An exposed protein surface that mixes greasy side chains with charged ones poses an awkward problem: a binder must cover the former without stranding the latter away from water. The site here, on an ABM domain-containing protein from Actinomycetota, spread such a mixture across helices and neighbouring strands.

The target sequence: MIAIVSHAWLLDDDPNARADAYSRITADFEAVHATIAGYRGRRLLHGNDDPRHIVNIRFFDRVEDYDELVAHPDYATWIARLSEHIEPRDPQKEILTLLLATDR

The starting binder was a 124-residue nanobody: QVQLQESGGGLVQAGGSLKLSCTASGLTSSIIFLGWFRQIARKKREFVASILLKNGKTNYLDSVKGRFIISRDDAKNTLYLQMNSLKPEDTAVYYCAALELSRSGSRIRIKLYWGQGTQVTVSS

Predicted starting complex, target first:
Amino acid sequence: MIAIVSHAWLLDDDPNARADAYSRITADFEAVHATIAGYRGRRLLHGNDDPRHIVNIRFFDRVEDYDELVAHPDYATWIARLSEHIEPRDPQKEILTLLLATDR
Amino acid sequence: QVQLQESGGGLVQAGGSLKLSCTASGLTSSIIFLGWFRQIARKKREFVASILLKNGKTNYLDSVKGRFIISRDDAKNTLYLQMNSLKPEDTAVYYCAALELSRSGSRIRIKLYWGQGTQVTVSS
Repeated sequence: MIAIVSHAWLLDDDPNARADAYSRITADFEAVHATIAGYRGRRLLHGNDDPRHIVNIRFFDRVEDYDELVAHPDYATWIARLSEHIEPRDPQKEILTLLLATDR
Repeated sequence: QVQLQESGGGLVQAGGSLKLSCTASGLTSSIIFLGWFRQIARKKREFVASILLKNGKTNYLDSVKGRFIISRDDAKNTLYLQMNSLKPEDTAVYYCAALELSRSGSRIRIKLYWGQGTQVTVSS
């Protein structure tokens, strides 16, 4: 299992409203992610010290499952909708191996 | 550097046809997707049609299936959208888009490039 960890920074005019919009847009596109058999969920996080900071963590069985997601025709629509709320800088995305997950 | 320029928009009667063109420059092997989006006034930008560059697979918004045809000419680096049986509801600014996806080790770069848009107006 792998994680895709993405960092983005919201536009500074109303970061809390931007975070809410980012979250709603992401929720609207969850059905697209759910069509990928190896998709295992997400954690969408908002910065406490920097209210512009967003961290999006998505879990997949394999990197090939992520490749299938980005090939989906609705993926570019999701990126376009999100891009209206974030600063125009290269997204920081990294592939990491999941070592441990514990639920409560 | 990826640059996209649309042309071919204009005013047309309902039931008519238009063909949009998008000239692309600076495309790299990391571009995985070429497509068309539209923005209807006071609405969200929405997907219209796409081609995956790996295998040539096309996809369409359900409401344009059978009316719109996406194609490309690799020799001219040009993407097309043939729009037939146009309806007033198709009135929008149409944008050409390219999606870059690349990896360097564990780092993923995703960038969406847009043209400036071309207006399509369909009169009743």

Numbering runs sequentially along each chain, without an antibody scheme. However plausible, all structures and binding effects here were computed, not measured. Each mutant was made from the best design so far, the incumbent.

## Mutant 1: positions 103, 106 and 108

With R103->L, S106->K and I108->K, predicted binding fell far below the incumbent's. In the binder's CDR3 loop, R103 had formed a salt bridge with target D67, while S106 and I108 made backbone hydrogen bonds to target I95 and K93. I108 also nestled among target I4, Y66, K93 and I95, probably a poor home for a charge. The mutant could not be placed reliably, so its contacts were unknown.

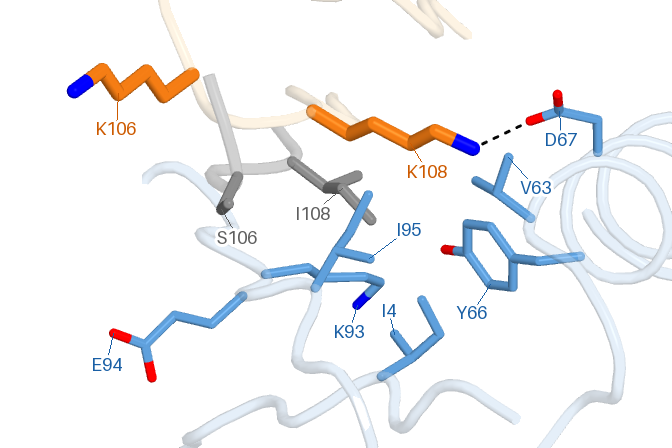
I108->K and S106->K near target I4, Y66, K93 and I95, with old side chains gray, new ones orange and target residues blue. Only one of the repeated predictions is pictured each time, with dashes for its possible hydrogen bonds; the text follows the consensus of the predictions, so the two can differ.

## Mutant 2: positions 32, 103 and 108

Together, I32->M, R103->K and I108->Q were predicted to be very harmful to binding. Binder I32, in CDR1, had only grazed target V70. Lysine kept the charge at 103, while glutamine made 108 polar, possibly spoiling its greasy fit. No dependable arrangement emerged, and blame could not be divided.

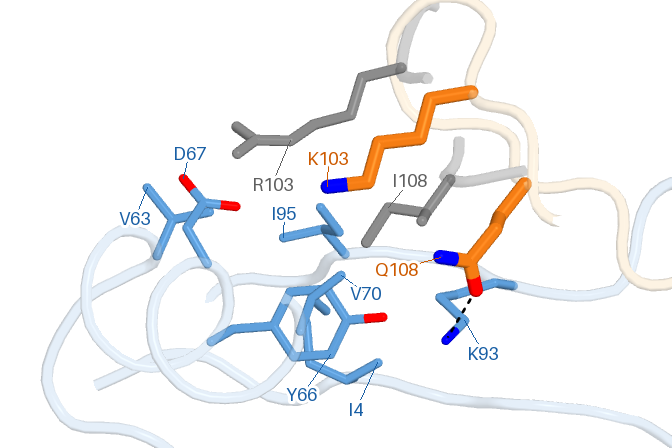
I108->Q and R103->K near target I4, Y66, D67 and I95.

## Mutant 3: position 103

The binder carrying R103->L alone greatly underperformed the incumbent in modelled binding, with no clear placement. Arginine had paired with target D67 and rested against target I95. Leucine offers the aspartate no polar partner, which may explain the loss.

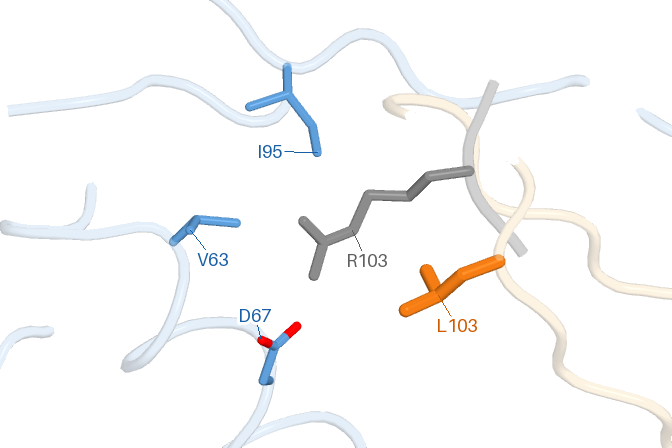
R103->L beside target V63, D67 and I95.

## Mutant 4: positions 31, 102 and 103

The changes I31->L, S102->A and R103->Y were expected to strengthen the complex, and all were carried forward. Tyrosine replaced the salt bridge with a hydrogen bond to target D67 and lay against target V63, D67 and I95. A ring tipped with a hydroxyl seems well suited to this greasy yet acidic patch. Binder positions 31 and 102 made no lasting contact before or after, but indirect contributions could not be excluded.

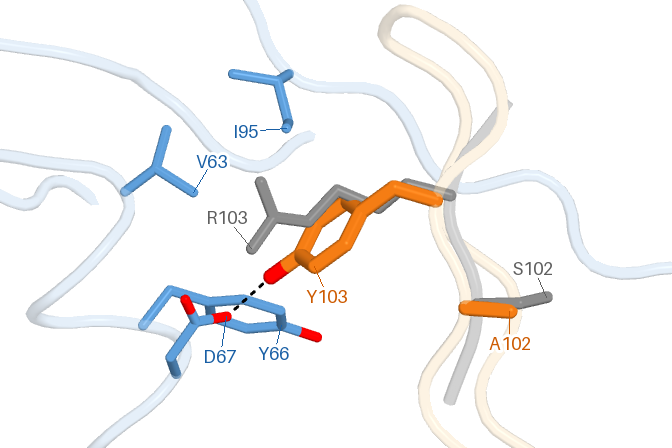
R103->Y and S102->A near target V63, Y66, D67 and I95.

## Mutant 5: position 99

Against the new incumbent, L99->N fell short in predicted binding. This CDR3 leucine had brushed target V70 and Y75, whereas asparagine hydrogen-bonded to the V70 backbone. Some packing appeared elsewhere, but binder F33, F37 and L112 lost touch with target A76, T77 and A80, respectively. The new bond apparently did not repay that disturbance along the helix.

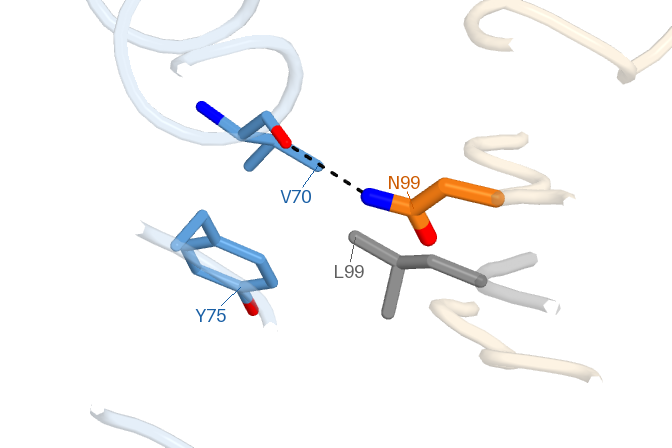
L99->N beside target V70 and Y75.

## Mutant 6: position 108

For computed binding, I108->L was essentially inconsequential, so isoleucine stayed. Leucine kept the packing against target I4, Y66, K93 and I95, along with the backbone hydrogen bond to K93. The pocket seemed to accept either of these equally sized hydrocarbons.

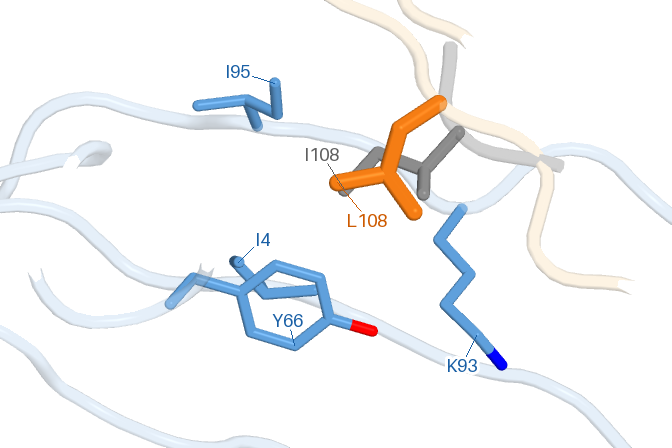
I108->L among target I4, Y66, K93 and I95.

## Mutant 7: position 33

Carrying F33->R in CDR1, the binder outperformed the incumbent in predicted binding and replaced it. Phenylalanine had leaned on target A76. Arginine instead lay against target P73 and hydrogen-bonded to the backbone of target A71. Carbonyls near a helix end often lack partners, so a long donor may suit this spot. The gain came despite binder L52 losing its packing with target A71, and S106 its hydrogen bond to target E94.

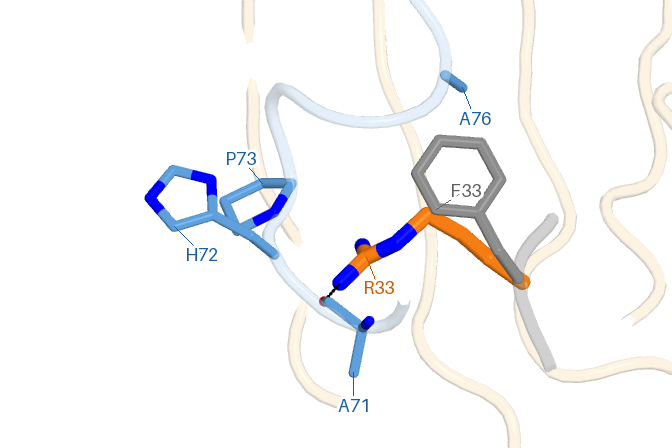
F33->R near target A71, H72, P73 and A76.

## Mutant 8: position 112

The change L112->I was expected to weaken the complex greatly. Leucine, late in CDR3, had covered target A76, I79 and A80, and isoleucine no longer reached A80. Binder R33 also slipped off target P73, and I110 off target V70. Branching closer to the backbone may have altered how the binder sat on the helix.

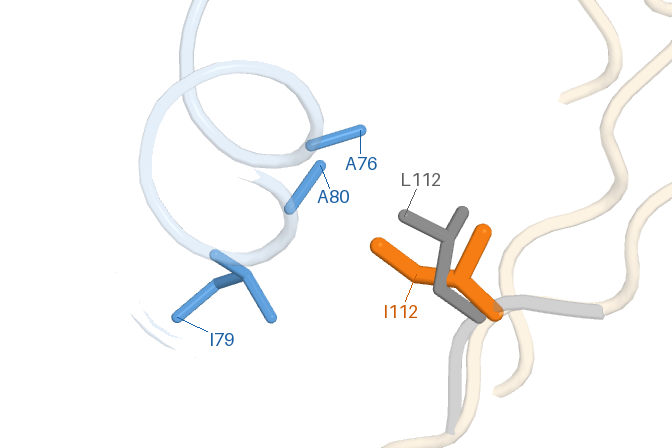
L112->I beside target A76, I79 and A80.

## Mutant 9: position 52

With L52->W in CDR2, the mutant stood far behind the incumbent in modelled binding. Tryptophan pressed against target A71, which leucine had only skimmed, but binder I32 and I110 both lost their packing with target V70. The bulky ring perhaps won its contact by displacing others.

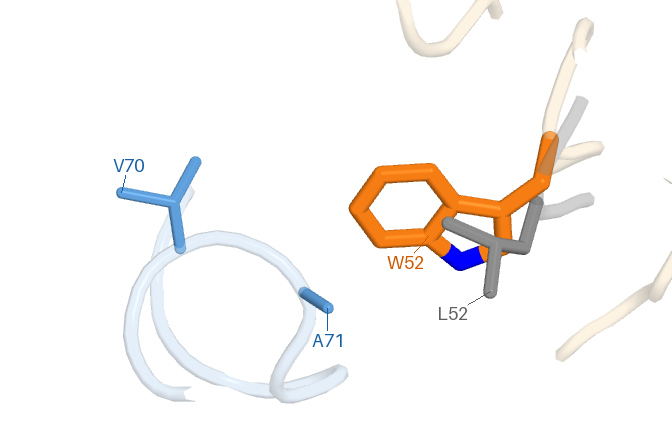
L52->W beside target V70 and A71.

## Mutant 10: positions 103, 105 and 108

Combining Y103->K, G105->K and I108->L was highly damaging to predicted binding. K103 formed a salt bridge with target D67 but gave up tyrosine's packing, including that with target V63 and I95. Position 105 still just grazed target I95, and L108 occupied the usual pocket. Since I108->L had been neutral earlier, suspicion fell on the lysines, though neither was isolated.

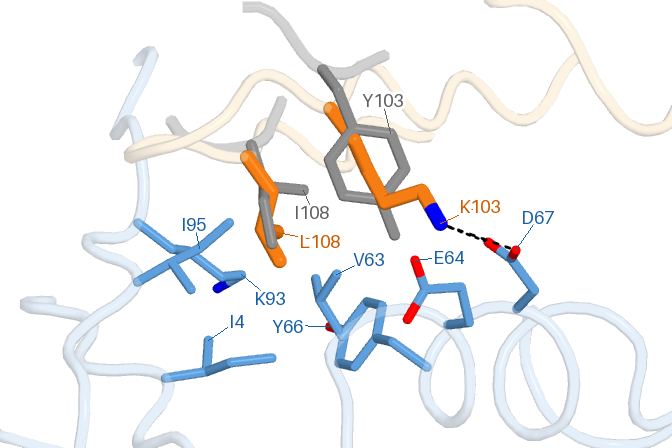
I108->L and Y103->K near target I4, V63, D67 and I95.

## Mutant 11: positions 101, 107 and 108

The binder bearing L101->F, R107->D and I108->V trailed the incumbent badly in computed binding, and its placement was uncertain. L101 had rested on target V70, and R107 had formed a salt bridge with target E94. Aspartate could repel that glutamate, phenylalanine could crowd V70, and valine could underfill the pocket by target I4 and Y66.

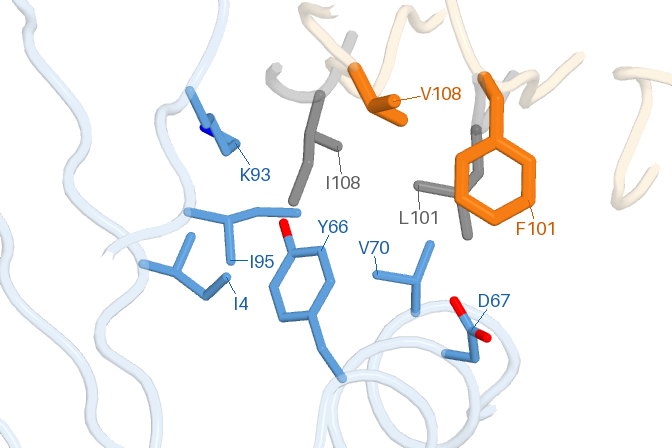
I108->V and L101->F, laid onto the earlier design's pose, near target I4, Y66, V70 and I95.

## Mutant 12: positions 59, 103 and 108

Together, N59->F, Y103->H and I108->W were expected to weaken the complex severely. Binder N59, in CDR2, had touched target P73. Histidine might not span target V63, D67 and I95 as tyrosine had, and tryptophan might overfill the pocket at 108. Without a trustworthy structure, these remained guesses.

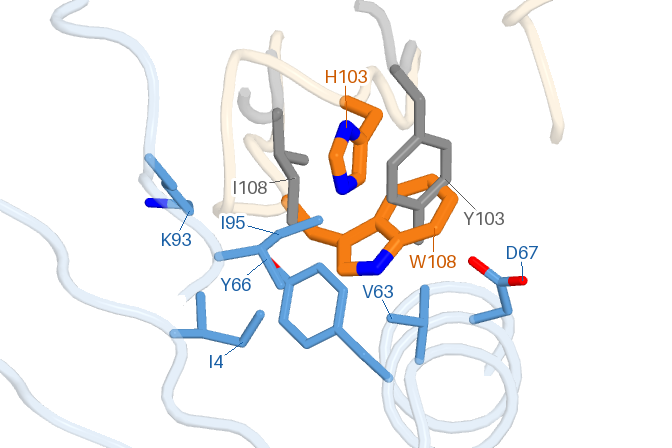
I108->W and Y103->H, overlaid on the earlier design's pose, near target I4, Y66, D67 and I95.

## Mutant 13: position 108

On its own, I108->M left predicted binding far below the incumbent's, with no settled binding mode. Isoleucine had fitted against target I4, Y66 and I95. Methionine is also greasy, but longer, unbranched and more flexible. Given that leucine was tolerated, shape seemed to matter alongside hydrophobicity.

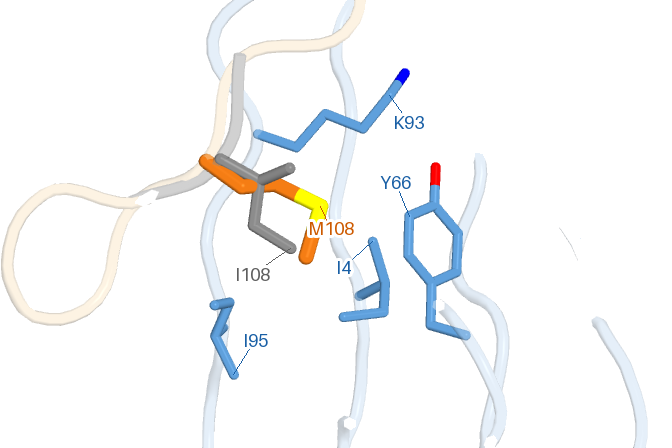
I108->M among target I4, Y66, K93 and I95.

## Mutant 14: positions 99, 103 and 106

For modelled binding, L99->V, Y103->M and S106->T were very harmful, and no convincing complex emerged. Methionine lacks the hydroxyl that had engaged target D67. Valine and threonine add branching near the backbone, which at 106 might disturb the hydrogen bond to target I95. Their separate effects were unresolved.

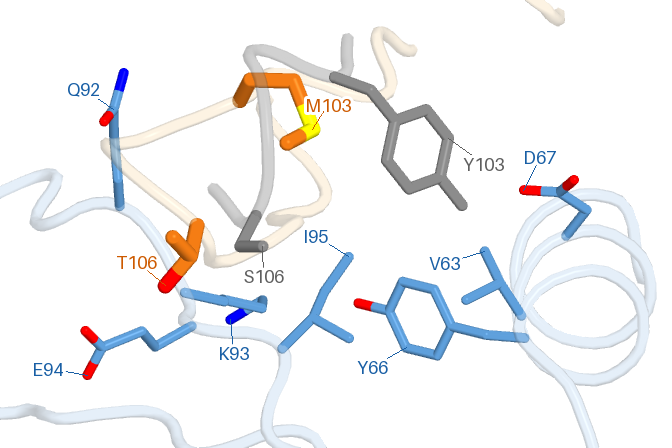
Y103->M and S106->T, laid onto the earlier design's pose, near target V63, D67, E94 and I95.

## Mutant 15: position 103

The binder with Y103->D was predicted to bind far less well than the incumbent, and could not be positioned with confidence. Aspartate removed the ring that had covered target V63 and I95, and probably brought a repelling charge near target D67.

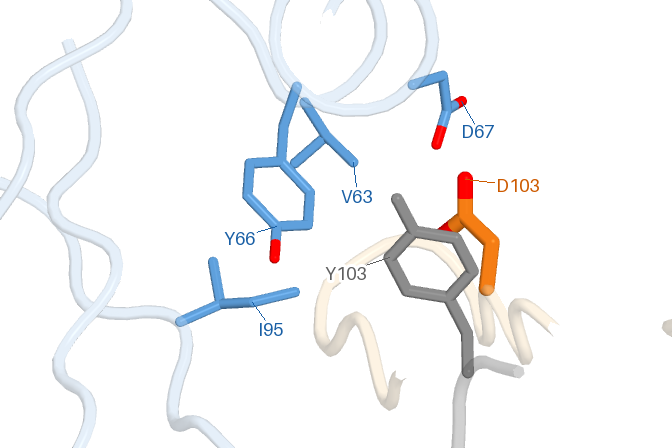
Y103->D, overlaid on the earlier design's pose, near target V63, Y66, D67 and I95.

## Mutant 16: position 111

The change K111->S in CDR3 was expected to strengthen the complex, and it was kept. Lysine had formed a salt bridge with target D90, whereas serine made no persistent contact. Binder I32 and L52 settled against target A71, while I32 lost target V70 and I110 lost target Y66 and V70. These shifts did not clearly explain the gain.

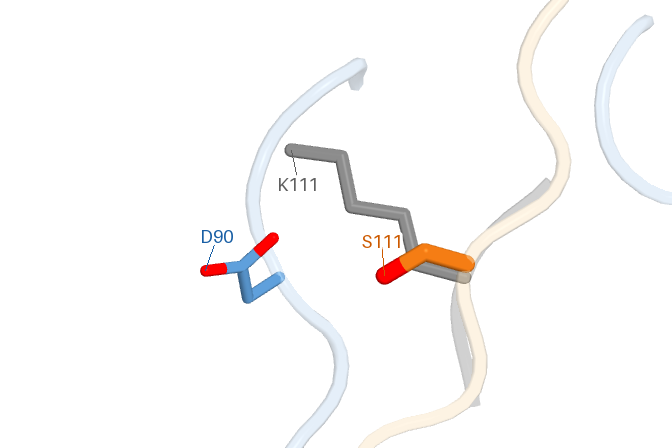
K111->S near target D90.

## What this target wants

The best design carried I31->L, F33->R, S102->A, R103->Y and K111->S. It far surpassed the start in predicted binding, with a confidently modelled interface.

Its sequence: QVQLQESGGGLVQAGGSLKLSCTASGLTSSLIRLGWFRQIARKKREFVASILLKNGKTNYLDSVKGRFIISRDDAKNTLYLQMNSLKPEDTAVYYCAALELAYSGSRIRISLYWGQGTQVTVSS

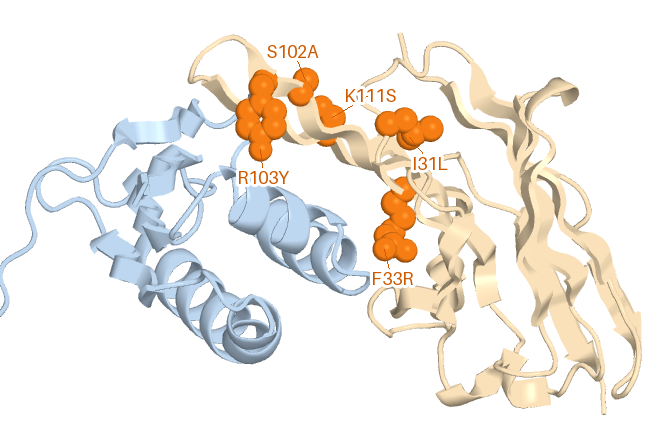
The whole final complex, with the target pale blue, the binder pale orange and side chains that differ from the start as orange spheres.

The predictions favored a CDR3 whose backbone at 106 and 108 paired with the target strand at I95 and K93. Binder position 108 suited isoleucine or leucine. At 103, the best designs had tyrosine, covering target V63 and I95 while hydrogen-bonding to D67. Along the helices, the predictions favored arginine at 33, reaching the backbone of target A71, and leucines at 52, 99 and 112, with framework F37 and W114 covering target A76, T77 and A80.

They argued against leucine or aspartate at 103, methionine at 108, isoleucine at 112, tryptophan at 52 and asparagine at 99. Nor was every salt bridge worth keeping: at 111, they preferred a small, neutral serine.